Editing a minibinder against a bacterial PadR regulator

A tyrosine on a target helix lay at the heart of this binding site, offering a ring to pack against and a hydroxyl for hydrogen bonding. The target was a bacterial transcription regulator PadR N-terminal domain-containing protein, and its partner was a 92-residue minibinder. All structures and binding outcomes were computed, not measured.

Target sequence: MTQSQLDKIRLELRRGVLVLAVLASLKEAHYGYSLRKQLNDNGIEIDEGTLYPLIRRLAEQGLLDSEWQQGEGRERRYYQLSASGHSLLGQLTDEWQQLNGALSNLLGVKPEETA

Starting binder: GPLTEEERRRNDRFLFALAERTANIADRAIALAEGDEELEDAYKEALRLRYNINRYFFIIEQSDDYDRIYRGILKIRREAIALYEEVKRRKN

Co-folded model of the target and the binder:
């Protein structure tokens, strides 16, 4: 297996997690840099070239609202969940928990207890 | 001297919009080249340009060197336009 093939498989695994992490982070308003920092601080590393296309796609789907706001002496484009975005986050959180349970069974790992 | 707050706001909005328009050009090249074996090299280059312009949305938020940012975006824009025109010619 080539490194390129392995990287593609890893990307497939990450896409769903990244979407959910971004939606969860945007319960509060963020601009691009502050969002990336919050994700990194929570152990979800994402580079700049990957994050903006995801933000743009979610906004185009109506899941995010955006506006220009004054922040730290500069004006930045802030993003936050729309009403539809909040609804979807709740649904995806439930689905993710079900998927985690299913994957744990398939991998032979029993979740001890949710924290 | 240092830029006024209003000048910074104008520059931030302008550079963000320029980066968005540049990204749209790369997206057109991607869409036109995608799935065509004869255009695989152009497709990969379009993806590279799209990735590079995506980083500028974050650079704009962190740097006051607007002239350097502007020239960087313009370079990618010129490359994206040239690539899109090349892809159009080759698909004809």
């Amino acid at each position: 297996m080539t490194q390129s093939q392995l990287d593609k498989i890893r990307l497939e695994l990450r896409r769903g997690v990244l979407v959910l992490a971004v939606l969860a982070s945007l319960k509060e308003a963020h601009y691009g840099y502050s969002l990336r920092k919050q994700l990194n601080d929570n152990g979800i590393e994402i580079d700049e070239g990957t994050l903006y296309p995801l933000i743009r796609r979610l906004a185009e789907q109506g899941l995010l609202d955006s506006e220009w706001q004054q922040g730290e002496g500069r004006e930045r484009r802030y993003y936050q969940l729309s009403a539809s975005g909040h609804s979807l986050l709740g649904q995806l959180t439930d689905e993710w928990q079900q998927l985690n349970g299913a994957l744990s069974n398939l991998l032979g790992v029993k979740p001890e207890e949710t924290a | 001297g240092p830029l006024t707050e209003e000048e910074r706001r104008r520059n931030d909005r302008f550079l963000f919009a320029l980066a968005e328009r540049t990204a749209n050009i790369a997206d057109r090249a991607i869409a036109l080249a995608e799935g065509d074996e004869e255009l695989e090299d152009a497709y990969k280059e379009a993806l590279r340009l799209r990735y590079n312009i995506n980083r500028y949305f974050f650079i704009i938020e962190q740097s006051d060197d607007y002239d350097r940012i502007y020239r960087g975006i313009l370079k990618i824009r010129r490359e994206a336009i040239a690539l899109y025109e090349e892809v159009k010619r080759r698909k004809n």

The binder's Phe16, in helix 1, and Phe57 and Phe58, in helix 2, gathered around that tyrosine, target Tyr52. Each variant was made by editing the best binder so far, called the parent sequence.

Arg8 to Phe with Phe16 to Leu gave a worse predicted binder. Arg8 had only grazed the target, whereas Phe16 had rested against target Tyr52, Trp68 and Arg77. Leucine may have covered that surface poorly, but the variant could not be placed reliably.

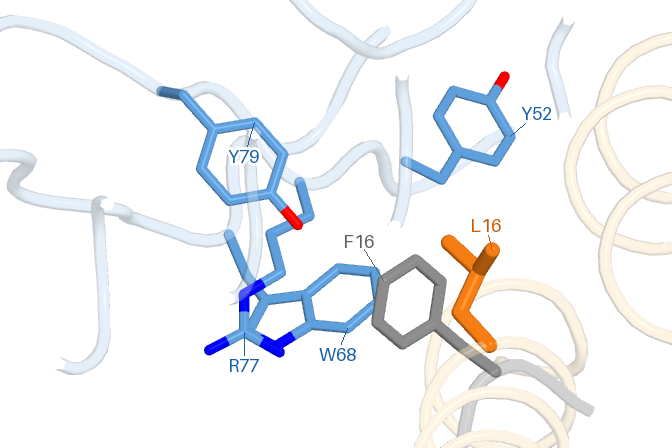
Phe16 to Leu near target Tyr52, Trp68 and Arg77, with the old side chain gray, the new one orange and target residues blue. Throughout, dashed lines are the polar contacts of just the one model drawn; the text goes by what most predictions agree on, which may be fewer bonds.

Next, Asp41 to Glu and Ile60 to Val, both in helix 2, were examined. They enhanced predicted binding and were kept. Position 41 had no stable target contact, and position 60 retained its backbone hydrogen bond to target Arg74, so their contacts did not explain the gain.

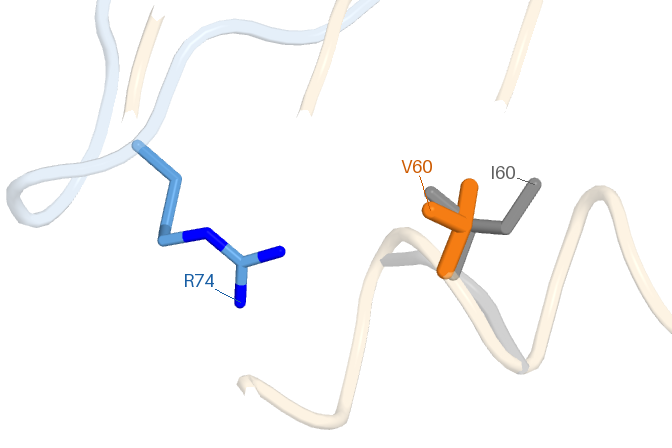
Ile60 to Val beside target Arg74.

With Asn24 to Asp and Gln62 to Arg in place, predicted binding fell. In helix 1, Asp24 turned a hydrogen bond with target Arg56 into a salt bridge. In helix 2, Arg62 stayed against target Tyr33 and added a bridge to Glu48. However, binder Asp27 and Arg55 lost their bridges to those same charges, suggesting that the new pairs merely displaced old ones.

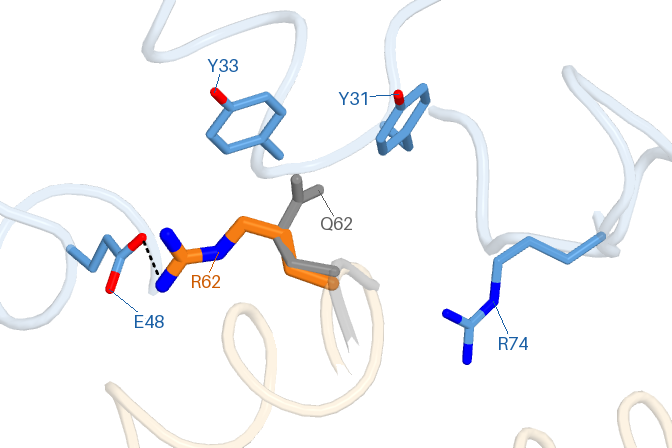
Gln62 to Arg near target Tyr33 and Glu48.

Binding was modelled for Phe16 to Pro, Phe58 to Leu and Tyr66 to Glu, which hurt it greatly and left no dependable complex. Phe58 had nestled among target Gly32, Tyr33, Glu48, Leu51 and Tyr52, and Tyr66 in helix 3 had hydrogen-bonded to target Arg74. Lost aromatic packing and a proline disrupting helix 1 were both plausible causes.

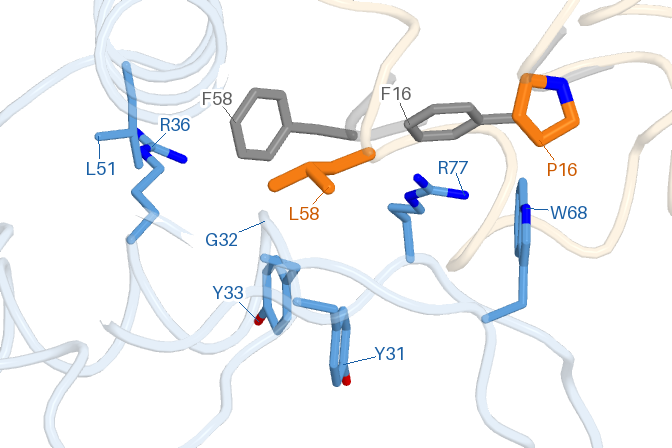
Phe58 to Leu and Phe16 to Pro, laid onto the earlier pose, near target Tyr33, Leu51, Trp68 and Arg77.

The Arg8 to His, Phe58 to His and Gln62 to Glu variant showed sharply reduced predicted binding, and its placement was uncertain. Histidine may have been too polar to replace Phe58, and Glu62 may have repelled target Glu48.

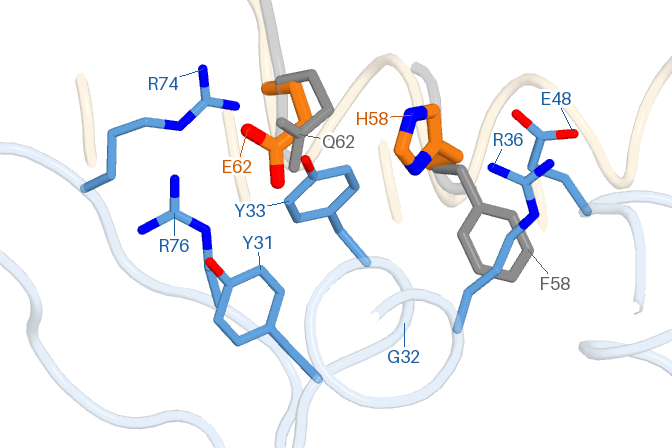
Phe58 to His and Gln62 to Glu near target Tyr33, Arg36 and Glu48.

Phe16 to Trp, Phe58 to Tyr and Ser63 to Val gave a far worse predicted binder, with no trustworthy bound structure. Ser63, in a loop, had made a backbone hydrogen bond to target Arg74. The larger rings may have fitted badly, though the loop edit could also have been responsible.

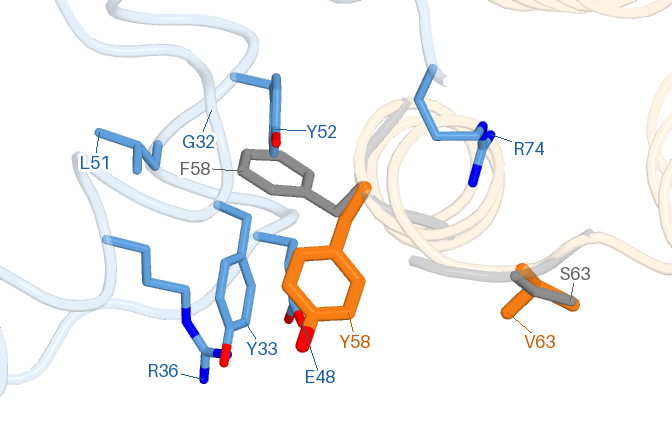
Phe58 to Tyr and Ser63 to Val near target Tyr33, Tyr52 and Arg74.

Asp12 to Thr, Phe57 to Met and Val60 to Ile were examined together. They enhanced predicted binding and entered the parent sequence. Position 12, in helix 1, traded contacts with target Arg74 and Glu75 for packing on Trp68, while position 60 lost its backbone bond. Flexible Met57 reached target Arg56 as well as Tyr52, and binder Phe58 gained contact with target Arg36. Added packing may have outweighed the polar losses.

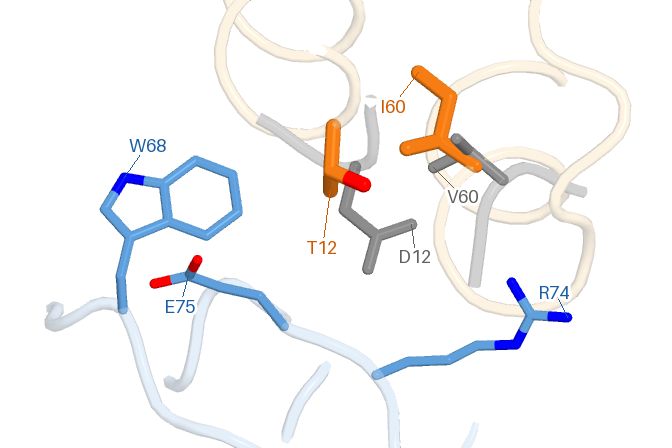
Asp12 to Thr and Val60 to Ile near target Trp68, Arg74 and Glu75.

With Met57 to Phe, Gln62 to Arg and Asp67 to Glu in place, computed binding fell. Arg62 paired with target Glu48, and position 67 remained without a steady partner. Position 57 lost target Arg56 and binder Phe58 lost target Arg36, which perhaps cost more than the new polar contacts repaid.

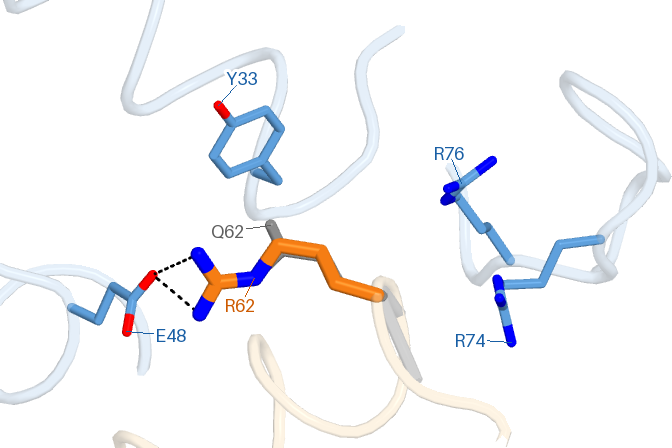
Gln62 to Arg near target Tyr33, Glu48 and Arg74.

Binding was modelled for Thr12 to Asp, Asn24 to Asp and Gln62 to Arg, which helped it and were carried forward. Asp12 left target Trp68 for a salt bridge with Arg74, while Asp24 and Arg62 bridged to target Arg56 and Glu48, respectively. The latter two edits had earlier lowered predicted binding, but here they displaced no other bridges, a possible reason for the difference.

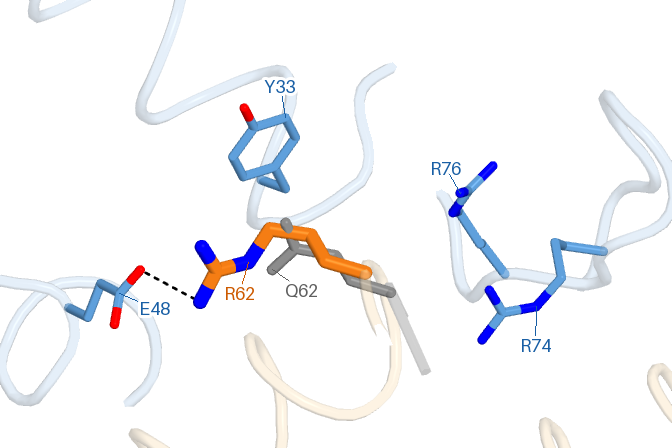
Gln62 to Arg amid target Tyr33, Glu48, Arg74 and Arg76.

The Ile30 to Val and Met57 to Phe variant showed improved predicted binding and became the parent sequence. Position 30, in helix 1, had no persistent target contact, and this time Phe57 touched both target Tyr52 and Arg56, as methionine had. Binder Glu61 gained packing on target Gly32, but other contacts disappeared, leaving the improvement unexplained.

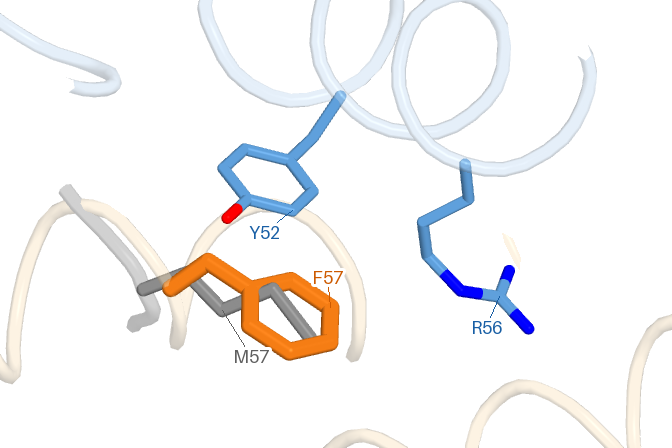
Met57 to Phe beside target Tyr52 and Arg56.

Glu5 to Asp, Arg13 to Tyr and Ile60 to Leu gave essentially no change in predicted binding and were not kept. Position 5 lay outside the interface. Tyr13 preserved packing on target Trp68 and replaced a salt bridge to Glu75 with a hydrogen bond, while Leu60 kept the backbone bond to target Arg74.

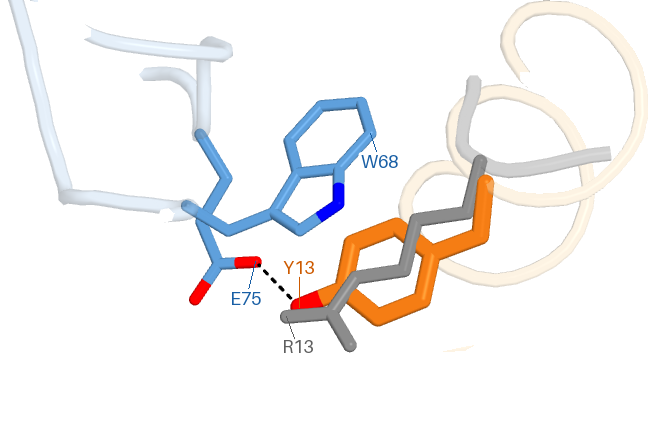
Arg13 to Tyr beside target Trp68 and Glu75.

When Asp24 to Tyr, Tyr51 to Leu and Arg55 to Phe were examined, predicted binding was greatly diminished. Tyr24 gave up the salt bridge to target Arg56, and Leu51, lacking a ring and hydroxyl, lost packing and hydrogen bonding with target Asp47. Those losses seemed the likelier causes, since position 55 still lay against target Glu48.

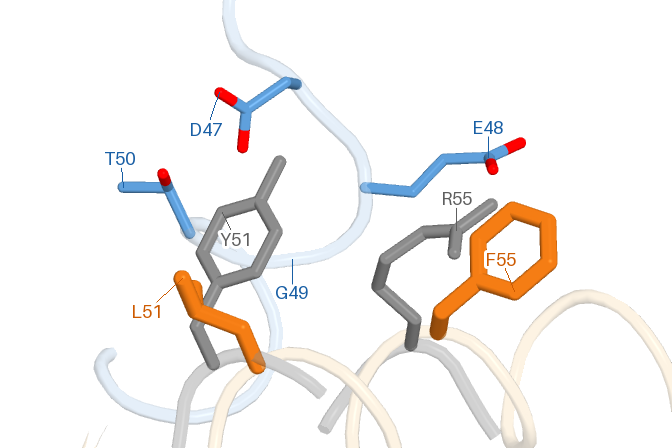
Tyr51 to Leu and Arg55 to Phe near target Asp47, Glu48 and Gly49.

With Arg13 to Met, Asn54 to Glu and Ile60 to Tyr in place, predicted binding fell steeply, and no reliable arrangement emerged. Asn54 had sat against target Tyr52 and Pro53, where a longer, charged side chain may have fitted poorly. Met13 also lacked the charge that had paired with target Glu75.

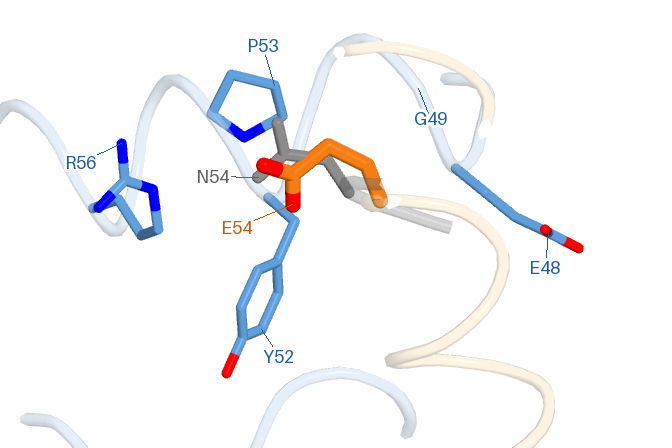
Asn54 to Glu near target Glu48, Tyr52 and Pro53.

Binding was modelled for Asp27 to Glu, Asn54 to Asp and Phe58 to Val, which hurt it severely. Position 27 lost its salt bridge to target Arg56, although Asp54 formed one. The small Val58 no longer reached target Gly32, Tyr33, Arg36 or Leu51, suggesting an underfilled pocket.

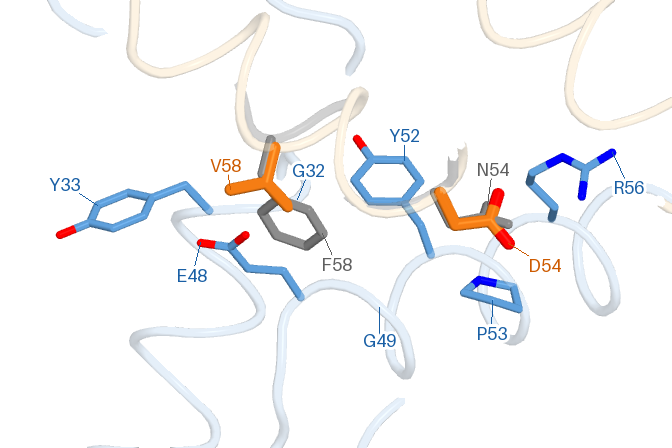
Phe58 to Val and Asn54 to Asp near target Tyr33, Tyr52 and Arg56.

The Asn54 to Met, Arg55 to Glu and Phe58 to Asn variant showed much weaker predicted binding and could not be positioned with confidence. A small polar group replaced the well-packed ring, and an acid replaced the arginine beside target Glu48. Either might have been damaging, as might the bulkier Met54.

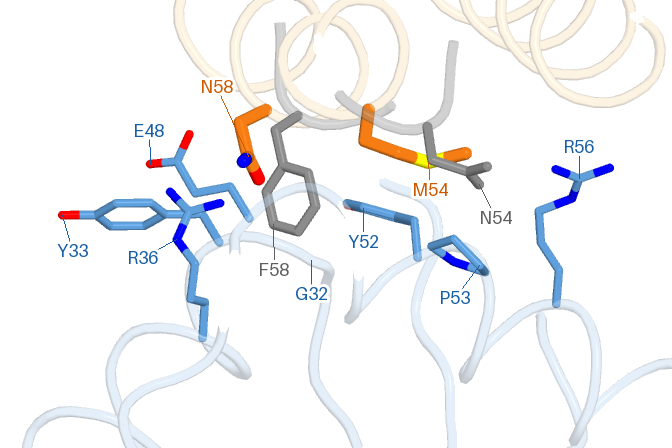
Phe58 to Asn and Asn54 to Met near target Tyr33, Glu48, Tyr52 and Pro53.

Arg55 to Tyr with Glu61 to Asn gave a far worse predicted binder. Glu61 had hydrogen-bonded to the backbone of target Gly32 and Tyr33, at the start of a helix, where exposed amide groups suit a carboxylate. The shorter, neutral Asn61 instead contacted target Arg74, Glu75 and Arg76. Losing that anchor probably mattered, though binder positions 55 and 62 also lost touch with target Glu48.

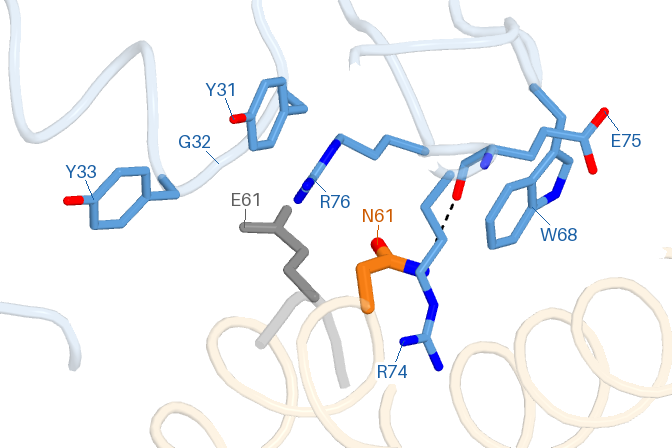
Glu61 to Asn near target Gly32, Tyr33, Glu75 and Arg76.

Asp12 to Thr and Tyr66 to Glu were examined next. Predicted binding was largely unaffected, and the parent sequence stood. Both positions released target Arg74, while Thr12 settled against target Trp68, perhaps in compensation.

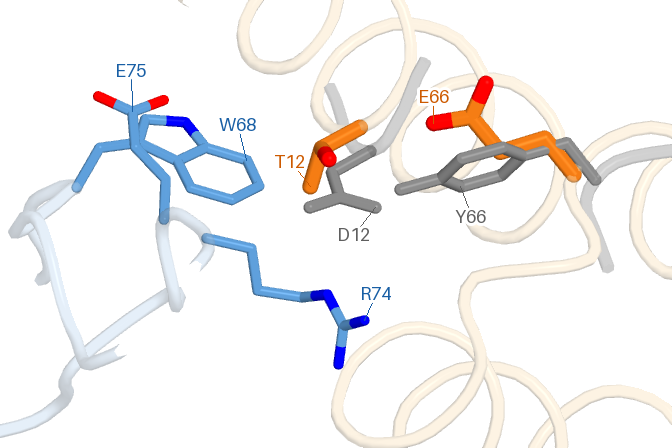
Asp12 to Thr and Tyr66 to Glu near target Trp68 and Arg74.

With Asp12 to Gln and Arg62 to Tyr in place, modelled binding fell. Salt bridges to target Arg74 and Glu48 gave way to glancing contacts, and binder Tyr66 lost its hydrogen bond. Apparently no new packing offset these losses.

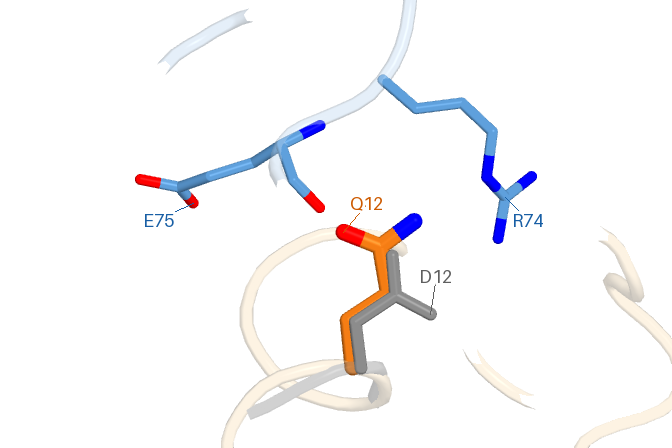
Asp12 to Gln beside target Arg74 and Glu75.

Binding was modelled for Arg9 to Thr, Asp27 to Asn and Phe57 to Leu, which hurt it. Neutral Thr9 and Asn27 lost the salt bridges to target Glu75 and Arg56, respectively, and Leu57 reached target Tyr52 but not Arg56. Any of these could have contributed.

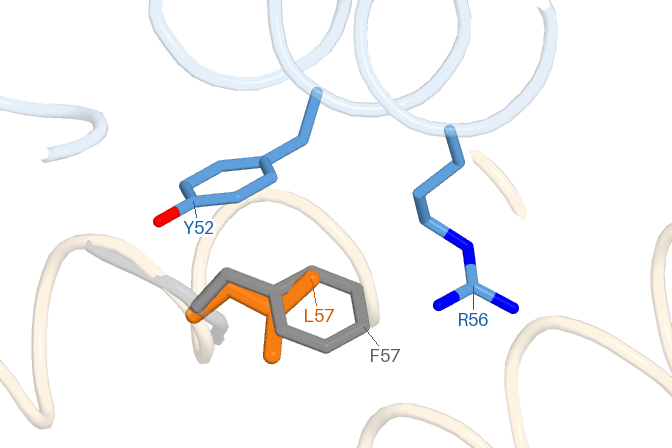
Phe57 to Leu beside target Tyr52 and Arg56.

The best design was the parent sequence established by Ile30 to Val and Met57 to Phe. After reversions, it differed from the start by Asn24 to Asp, Ile30 to Val, Asp41 to Glu and Gln62 to Arg. It was predicted to bind far better than the start, through a confidently modelled interface.

Final binder: GPLTEEERRRNDRFLFALAERTADIADRAVALAEGDEELEEAYKEALRLRYNINRYFFIIERSDDYDRIYRGILKIRREAIALYEEVKRRKN

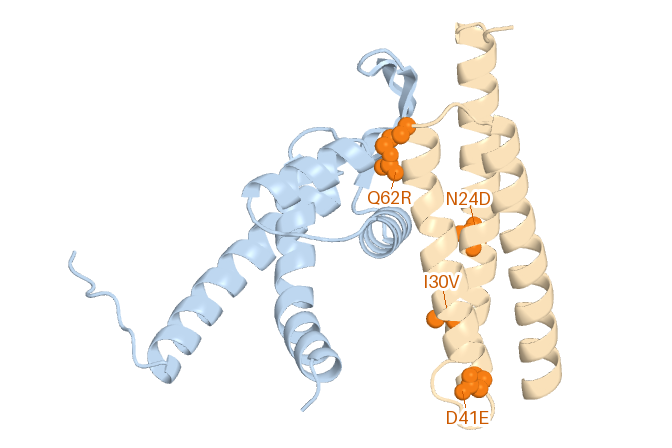
The final complex, with the target pale blue, the binder pale orange and side chains that differ from the start as orange spheres.

The predictions favored a binder with a phenylalanine core: Phe58 among target Tyr33, Leu51 and Tyr52, Phe16 against target Tyr52 and Trp68, and Phe57 spanning target Tyr52 and Arg56, where methionine also served. Beside it, they favored Glu61 at the backbone of target Gly32 and Tyr33, Tyr51 at target Asp47, and a compact Asn54 at target Pro53. Complementary charges completed the interface, with Asp24 and Asp27 facing target Arg56, Arg55 and Arg62 facing target Glu48, and Arg9 facing target Glu75. Binder positions 12, 13, 60 and 66 tolerated some substitutions.

The predictions disfavored every variant that replaced binder Phe16, Asn54 or Phe58, as well as those that shortened Glu61, removed the Tyr51 ring or added salt bridges at the expense of existing ones. Because edits always came in groups, each preference for a single position remained an inference.